Scientist: The target is a VOC domain-containing protein from Cyanobacteriota: MSLGCSEAFVAIAAQDWPRAIAFYQALLDQPPRPCLENVYAEFHLPGLRLGIFKPGAQHRAEFAQPAQSAFSLCLEVMDLERAIAHLTQLGHPPTQPIVAASHGREVYAYDPEGNRLILHQGTRAGA

The starting nanobody, numbered sequentially like the target, is: EVQLVESGGGVVQPGGSLRLSCVASRIEVRKSVIAWYRQTPGNQRDWLATIVLAGMTFYADSVKGRFTVSRDNAKNTVYLQMNSLRPEDTALYYCRDEYNEYWGQGTLVTVSS

Predicted complex (target, then binder):
């Protein structure tokens, strides 16, 4: 027996929707498409659609503590120091030092709503 | 090419109901973002309702509580159920594939006493 899932994507709630959109547009150097102002927008990442919606007032408590979630948006980047500089320029610098791991280096950052981003740069060894 | 065909428009009395259909071809509605708009002569198209990939729905304030968008993936069709219709709802109604930016041809709704 299976869920019968035919499609998947990630959606995040944004209490300050305009700020979240501006952040992701600048972070990804990509305008949202589609963009329904103060309602819903999508960004298109390699292999992932990221939806950003403004929650109804009756559901705000459901989304109030994103930083305590086990979920993270993992972003593979070509140059971790450049990515850190970019996030710093956007006002969202990583707060912890780079951590070295067996498959590369990584650091945590947070979007305007407090959702965790993991920036990862893999080793140049192909396999 | 993407094709979107609206139907179900017609003439209805104030307070009445209609259900519009948007049948898609060459795309799958379950993998897209489909919206409904309407247009009166001499005016811009006004956004009304949207259904996204996970089936979440969004509505303009002017129709919230009266209109409902839904989707039947097996029929590759998106619906707009319009209740409590008013004369100001008279317009040409369009569906749009927001992901690929294609418009349907439109279906006319007339609400008259």
């Amino acid at each position: 027996m299976s869920l019968g899932c035919s499609e998947a994507f990630v959606a995040i709630a944004a209490q300050d929707w305009p700020r979240a959109i501006a952040f992701y547009q600048a972070l990804l150097d990509q305008p949202p498409r589609p963009c329904l102002e103060n309602v819903y927008a999508e960004f298109h990442l390699p292999g992932l659609r990221l939806g950003i919606f403004k929650p109804g007032a009756q559901h705000r408590a459901e989304f109030a503590q994103p930083a305590q979630s086990a979920f993270s948006l993992c972003l593979e980047v070509m140059d971790l120091e450049r990515a850190i500089a970019h996030l710093t320029q956007l006002g969202h610098p990583p707060t912890q030092p780079i951590v070295a791991a067996s498959h590369g280096r990584e650091v945590y950052a947070y979007d305007p709503e407090g959702n965790r981003l993991i920036l990862h740069q893999g080793t140049r060894a192909g396999a | 090419e993407v094709q979107l065909v609206e139907s179900g428009g017609g003439v209805v009395q104030p307070g009445g109901s209609l259900r519009l259909s948007c049948v898609a071809s060459r795309i799958e509605v379950r993998k897209s973002v489909i919206a409904w708009y309407r247009q009166t002569p001499g005016n811009q198209r006004d956004w009304l309702a949207t259904i996204v990939l996970a089936g979440m729905t969004f509505y303009a304030d002017s129709v919230k509580g009266r209109f409902t968008v839904s989707r039947d993936n097996a029929k590759n069709t998106v619906y707009l159920q319009m209740n409590s219709l008013r004369p100001e709802d008279t317009a040409l109604y369009y569906c749009r594939d927001e992901y690929n930016e294609y418009w349907g041809q439109g279906t006319l709704v007339t609400v008259s006493s």

All structures and binding effects here are computed, and none has been tested experimentally.

The first candidate has glycine in place of Val52 and valine in place of Phe58. In the binder's CDR2, Val52 rests against target Tyr40, and Phe58 against target Val39, Tyr40 and Phe53. What happens?

Colleague: Predicted binding is much weaker, and the nanobody has no reliable placement. Both changes strip away nonpolar surface around target Tyr40, which may explain it. The starting design remains the reference.

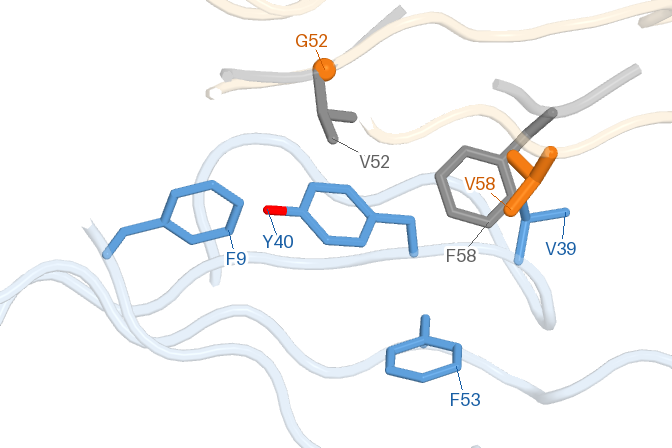
Glycine for Val52 and valine for Phe58 near target Val39, Tyr40 and Phe53, with old side chains gray, new ones orange and target residues blue. The close-ups each come from a single predicted structure, whose polar contacts are dashed; the text counts only contacts that most of the models share.

Scientist: What about isoleucine in place of Leu53 and methionine in place of Tyr99? Leu53 touches target Phe9 and Arg49. Tyr99, in CDR3, touches target His44 and Arg49 and has a backbone hydrogen bond with Arg33.

Colleague: The modelled interface improves, making this the reference. Ile53 keeps leucine's partners, while Met99 keeps the hydrogen bond and trades the other contacts for target Pro34. Binder Glu98 gains target Leu36 as Trp47 loses it, and binder Arg30 loses a hydrogen bond to target Ser6. Flexible methionine may fit better, but either change could be responsible.

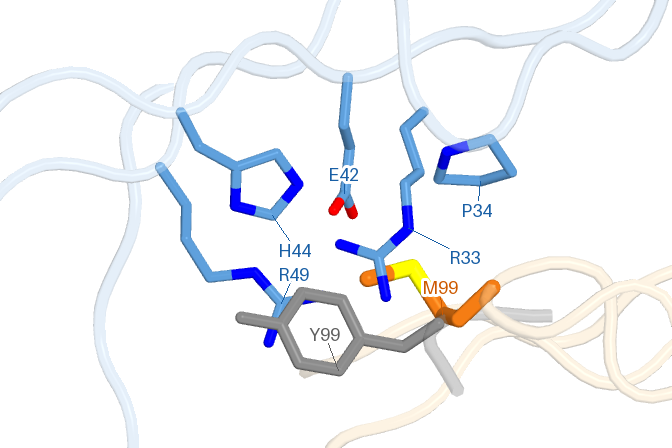
Methionine for Tyr99, with target Arg33, Pro34, His44 and Arg49.

Scientist: Next come arginine in place of Lys31 and asparagine in place of Gly55. Lys31, in CDR1, touches target Glu7 and forms a backbone hydrogen bond with Arg49. Gly55 has no lasting target contact.

Colleague: Computed binding goes up, and both changes carry forward. Arg31 keeps the hydrogen bond and makes a salt bridge with Glu7, despite the like charge of Arg49 nearby. Asn55 finds no steady partner. The salt bridge is a plausible reason, though neither change appears alone.

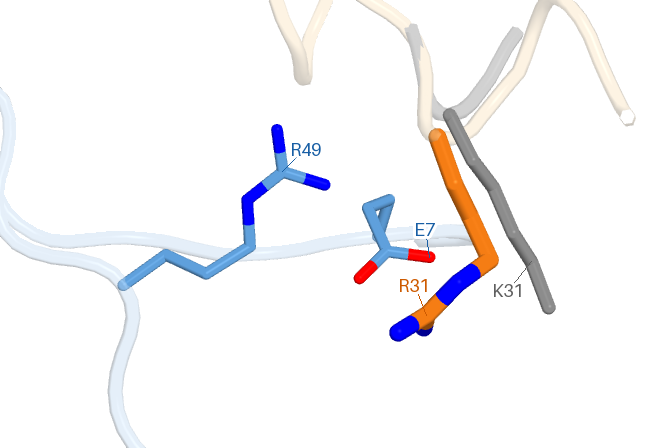
Arginine for Lys31, with target Glu7 and Arg49.

Scientist: And threonine in place of Val52, with alanine in place of Ile53? The valine meets target Tyr40, the isoleucine Phe9 and Arg49.

Colleague: The calculation strongly disfavors that pair. Thr52 still meets Tyr40, but Ala53 only grazes target Glu7 and Arg49 and misses Phe9. Lost hydrophobic packing probably matters, and threonine's hydroxyl beside the ring may cost something too.

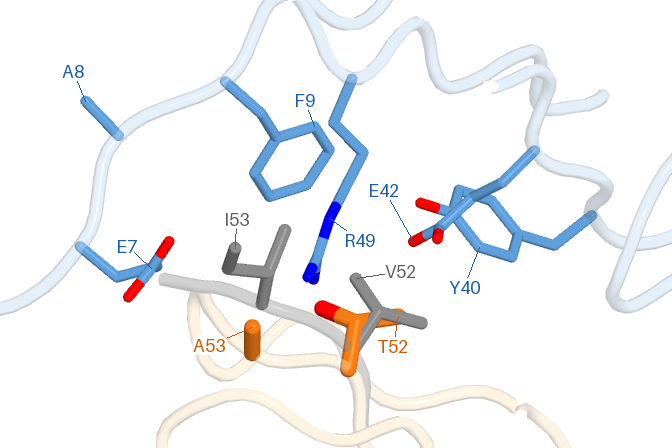
Threonine for Val52 and alanine for Ile53, with target Phe9, Tyr40 and Arg49.

Scientist: Suppose the binder has glutamate in place of Arg31, which engages target Glu7 and Arg49, and arginine in place of Val33, which touches target Pro34.

Colleague: It is expected to be a far weaker binder, with no dependable docking position. Glutamate would face the like-charged Glu7, and arginine would bring bulk and charge to a small nonpolar contact. Either could be disruptive.

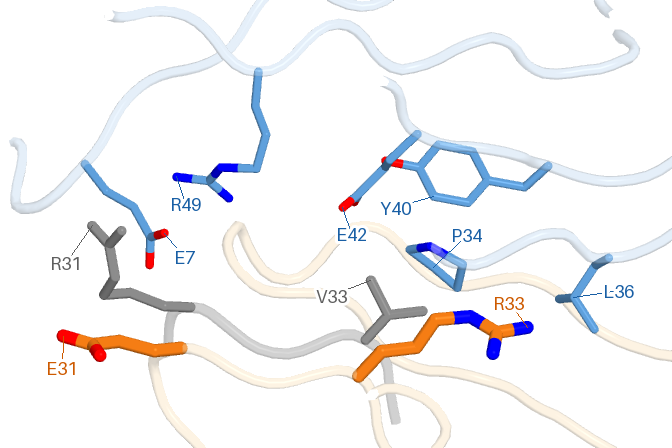
Glutamate for Arg31 and arginine for Val33, with target Glu7, Pro34 and Arg49.

Scientist: How does lysine in place of Glu98 fare? That CDR3 glutamate lies against target Pro34 and Leu36.

Colleague: Predicted binding is about the same, so the reference stays. Lys98 keeps both contacts, although binder Arg30 loses a hydrogen bond that the reference makes to the backbone of target Ser6. The side chain's carbon stretch seems to matter more here than its charge.

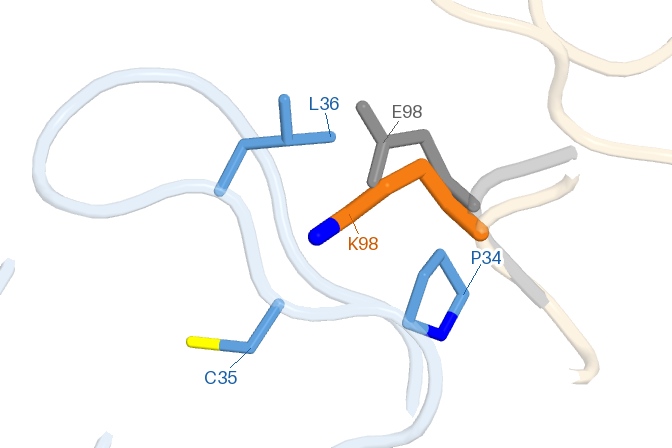
Lysine for Glu98, with target Pro34 and Leu36.

Scientist: Take methionine in place of Val52, next to target Tyr40, and tyrosine in place of Ile53, next to Phe9 and Arg49.

Colleague: The modelled interface deteriorates sharply, leaving no trustworthy arrangement of the complex. Two larger neighbors may crowd this part of CDR2, but I can't separate their effects.

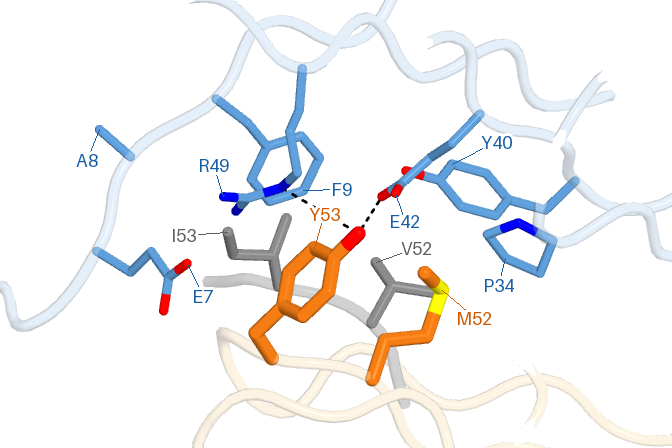
Methionine for Val52 and tyrosine for Ile53, with target Phe9, Tyr40 and Arg49.

Scientist: What does methionine in place of Phe58 do? The ring contacts target Val39, Tyr40 and Phe53.

Colleague: Computed binding hardly moves, and the reference keeps phenylalanine. Met58 holds Val39 and Tyr40 but misses target Phe53, and binder Arg30 loses its hydrogen bond to the Ser6 backbone. A sizeable nonpolar side chain apparently suffices without being aromatic.

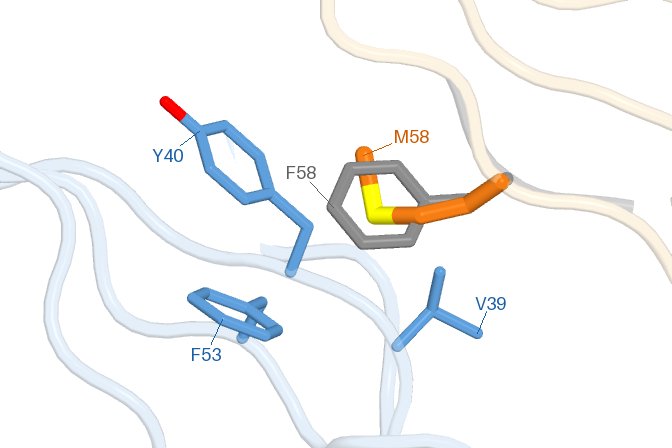
Methionine for Phe58, with target Val39, Tyr40 and Phe53.

Scientist: Now combine methionine in place of Phe58 with lysine in place of Met99. In the current reference, Met99 touches target Arg33, Pro34 and His44, with a backbone hydrogen bond to Arg33.

Colleague: Predicted binding is weaker. Lys99 still touches Arg33 and Pro34 but loses His44 and the hydrogen bond. Met58 and Arg30 behave as before, and binder Met56 picks up target Tyr40. Since Met58 alone is neutral, lysine is the likely cause, perhaps because its positive charge sits near target Arg33.

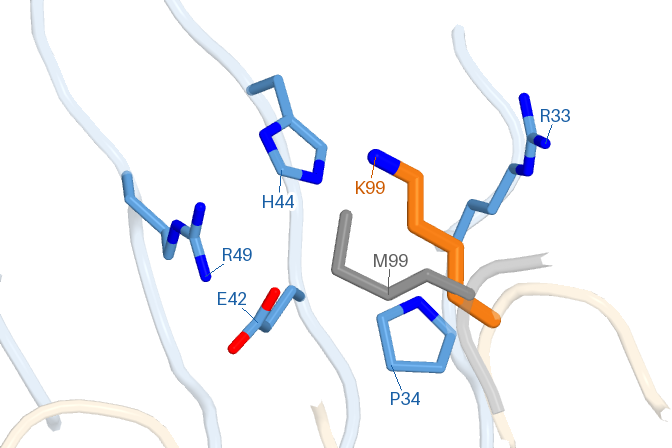
Lysine for Met99, with target Arg33, Pro34 and His44.

Scientist: What if we have asparagine in place of Ile53 and arginine in place of Phe58? The isoleucine covers target Phe9 and Arg49, and the phenylalanine Val39, Tyr40 and Phe53.

Colleague: Computed binding drops steeply, and the position of the nanobody becomes uncertain. Both changes put polar groups against largely hydrophobic surface, which probably makes shedding their water costly.

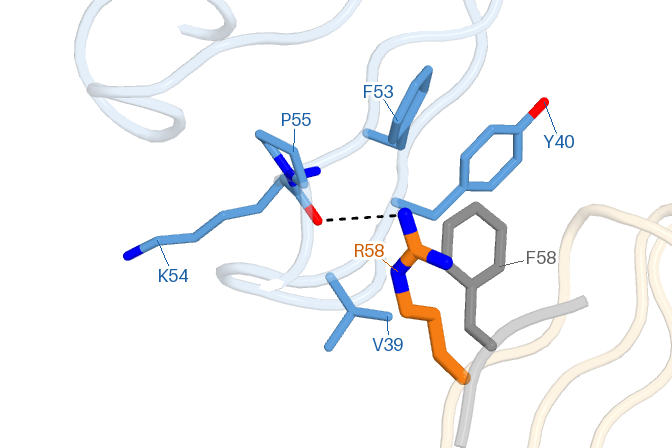
Arginine for Phe58, with target Val39, Tyr40 and Phe53.

Scientist: And tyrosine alone in place of Phe58, at that same Val39, Tyr40 and Phe53 patch on the target?

Colleague: It is heavily disfavored by the calculation, which finds no convincing bound arrangement. The only addition is a hydroxyl. Given that methionine is tolerated, I infer that the site lacks either room or a hydrogen-bond partner for a polar tip on the ring.

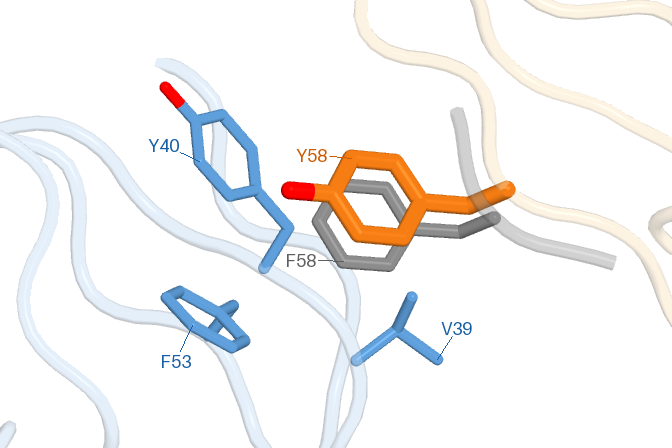
Tyrosine for Phe58, with target Val39, Tyr40 and Phe53.

Scientist: Consider leucine in place of Thr50, a CDR2 residue touching target Leu36.

Colleague: Predicted binding is stronger, and this candidate becomes the reference. Leu50 keeps Leu36 and also reaches target Tyr40, while binder Asn100 gains a hydrogen bond to target Arg33. The longer, wholly nonpolar side chain probably fills space that threonine leaves open.

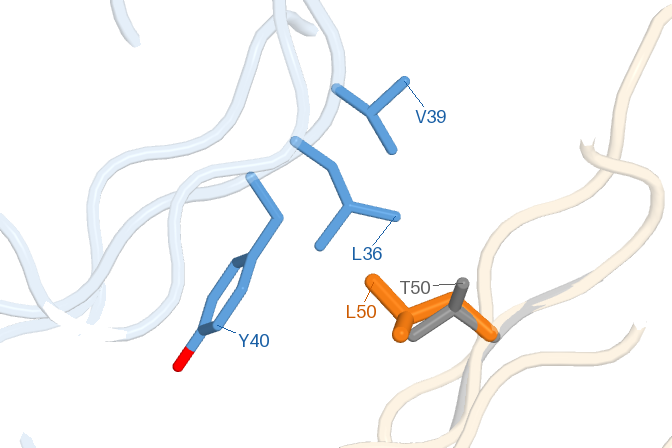
Leucine for Thr50, with target Leu36, Val39 and Tyr40.

Scientist: How about histidine in place of Arg31 and valine in place of Glu98? The arginine has its salt bridge to target Glu7 and backbone bond to Arg49, and the glutamate touches Pro34 and Leu36.

Colleague: That is expected to be a weaker binder. His31 retains the backbone bond without the salt bridge, Val98 reaches only Pro34, and binder Met99 loses target His44. Histidine's lack of a steady charge and valine's short reach could both contribute.

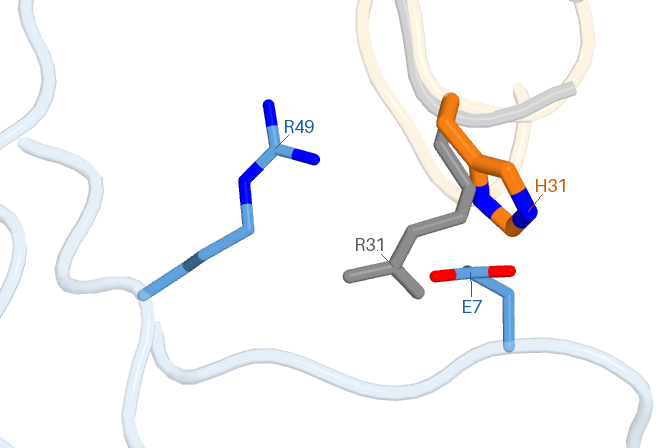
Histidine for Arg31, with target Glu7 and Arg49.

Scientist: What follows from isoleucine in place of Ala54, which sits against target Phe9?

Colleague: Computed binding goes down. Ile54 still touches Phe9, so the contacts don't explain the decline. The spot may simply suit a small residue.

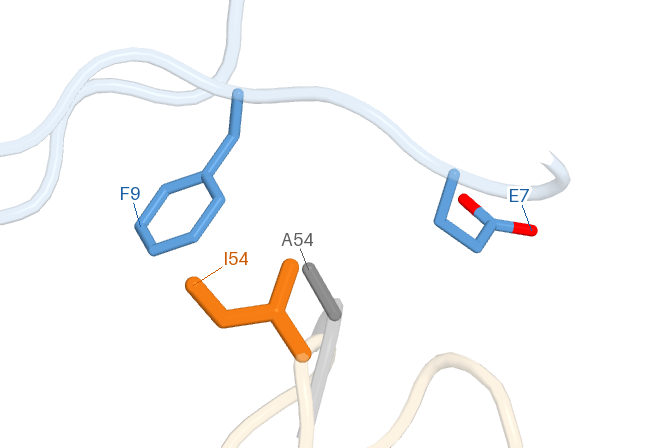
Isoleucine for Ala54, with target Glu7 and Phe9.

Scientist: And phenylalanine in place of Leu50, which spans target Leu36 and Tyr40?

Colleague: The modelled interface deteriorates greatly. Phe50 keeps both partners and adds target Val39, and binder Ile53 gains target Glu7, but binder Asn100 loses its hydrogen bond to target Arg33. Added contacts need not mean a better fit: the rigid ring may overfill a space that suits leucine.

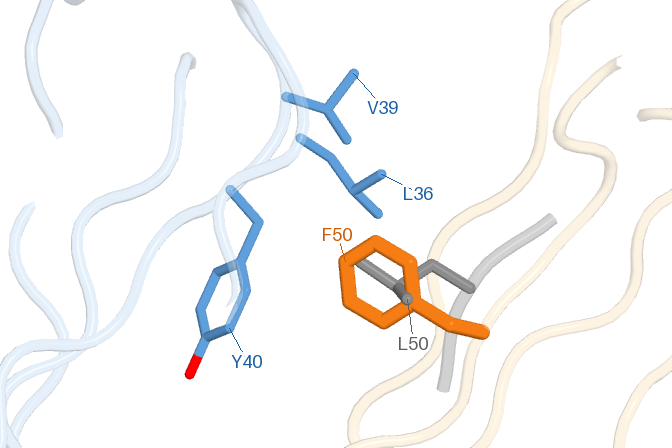
Phenylalanine for Leu50, with target Leu36, Val39 and Tyr40.

Scientist: Another candidate has isoleucine in place of Val33 and aspartate in place of Glu98. Both original residues touch target Pro34, and the glutamate also touches Leu36.

Colleague: The calculation disfavors it. Ile33 keeps Pro34 and adds target Glu42, Asp98 keeps Pro34 but loses Leu36, and binder Met99 loses Pro34. Aspartate may be too short, or isoleucine may disturb the packing around the proline.

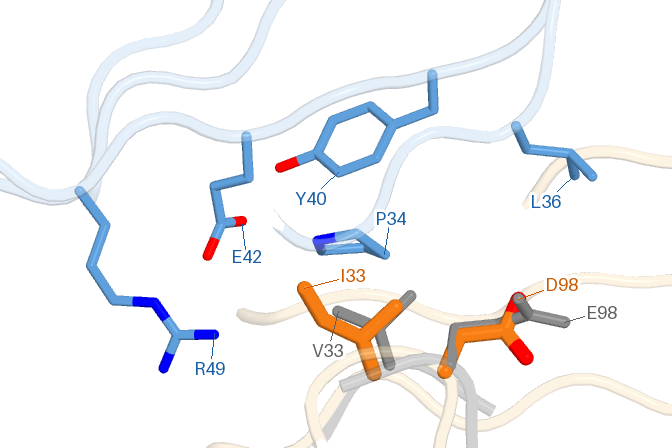
Isoleucine for Val33 and aspartate for Glu98, with target Pro34, Leu36 and Glu42.

Scientist: What about lysine in place of Arg30? In this reference, that CDR1 arginine lies against target Glu7 and forms a salt bridge with it.

Colleague: Predicted binding is essentially unchanged, so arginine stays. Lys30 preserves the contact and the salt bridge, though binder Met99 loses its packing against target Arg33. Either positive side chain seems adequate.

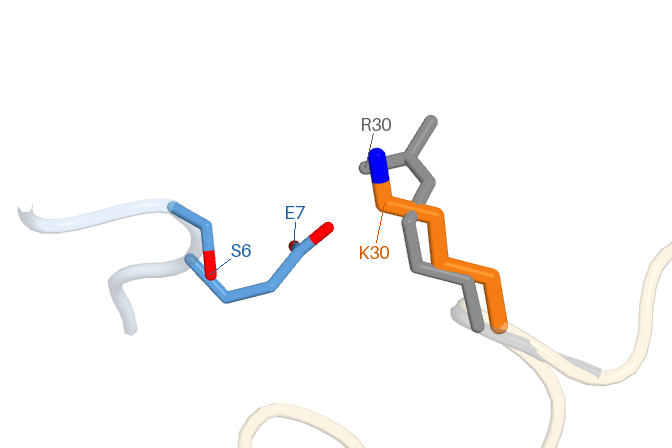
Lysine for Arg30, with target Ser6 and Glu7.

Scientist: Then pair lysine in place of Arg30, beside target Glu7, with phenylalanine in place of Ile53, beside Phe9 and Arg49.

Colleague: Computed binding falls. The binder's new Phe53 keeps Phe9 and Arg49 and extends to Glu7, while Lys30 no longer holds any steady target contact. Lysine alone is neutral, so the ring is the likelier cause, possibly by displacing it from Glu7.

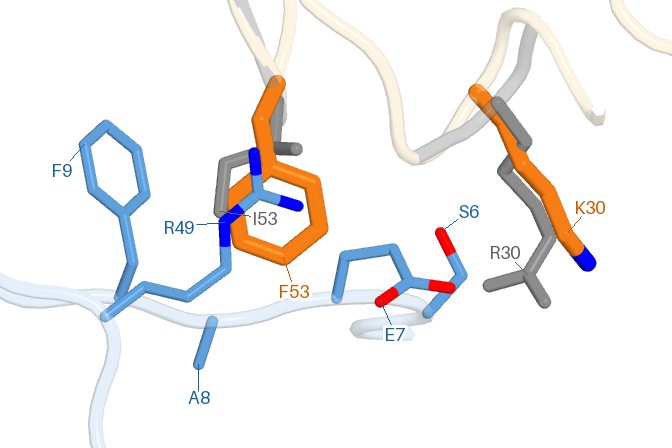
Phenylalanine for Ile53 and lysine for Arg30, with target Glu7, Phe9 and Arg49.

Scientist: Which design comes out best overall?

Colleague: The reference carrying Arg31, Leu50, Ile53, Asn55 and Met99. Its predicted binding is far stronger than the starting design's, and its interface is modelled with confidence. The sequence is: EVQLVESGGGVVQPGGSLRLSCVASRIEVRRSVIAWYRQTPGNQRDWLALIVIANMTFYADSVKGRFTVSRDNAKNTVYLQMNSLRPEDTALYYCRDEMNEYWGQGTLVTVSS

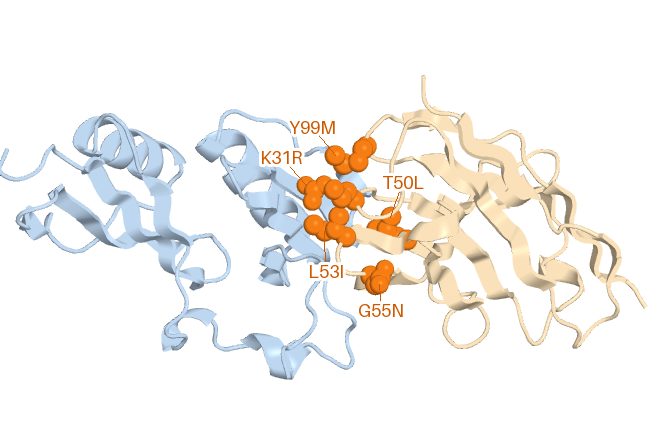
The final complex, with the target pale blue, the binder pale orange and side chains that differ from the start as orange spheres.

Scientist: So what does this target want from a binder?

Colleague: The predictions favor a closely fitted hydrophobic CDR2. Target Leu36, Val39, Tyr40 and Phe53 are covered by binder Leu50, Val52, Met56 and Phe58, together with framework Trp47. Position 50 does best with leucine, and 58 accepts phenylalanine or methionine. Against target Phe9, they favor a medium aliphatic residue at binder position 53 and small alanine at 54.

In CDR1, they favor positive side chains at 30 and 31 facing target Glu7, with arginine at 31. Around target Arg33 and Pro34, the preferred design has binder Val33, uncharged Met99 and hydrogen-bonding Asn100, plus a side chain at 98 long enough to reach target Leu36, whichever its charge.

The calculations argue against phenylalanine at binder position 50, tyrosine at 58, isoleucine at 54, and probably a ring at 53 or lysine at 99. Shrinking the hydrophobic CDR2 residues, making them polar or removing the positive charge at 31 also looks unfavorable, though that evidence comes from paired changes.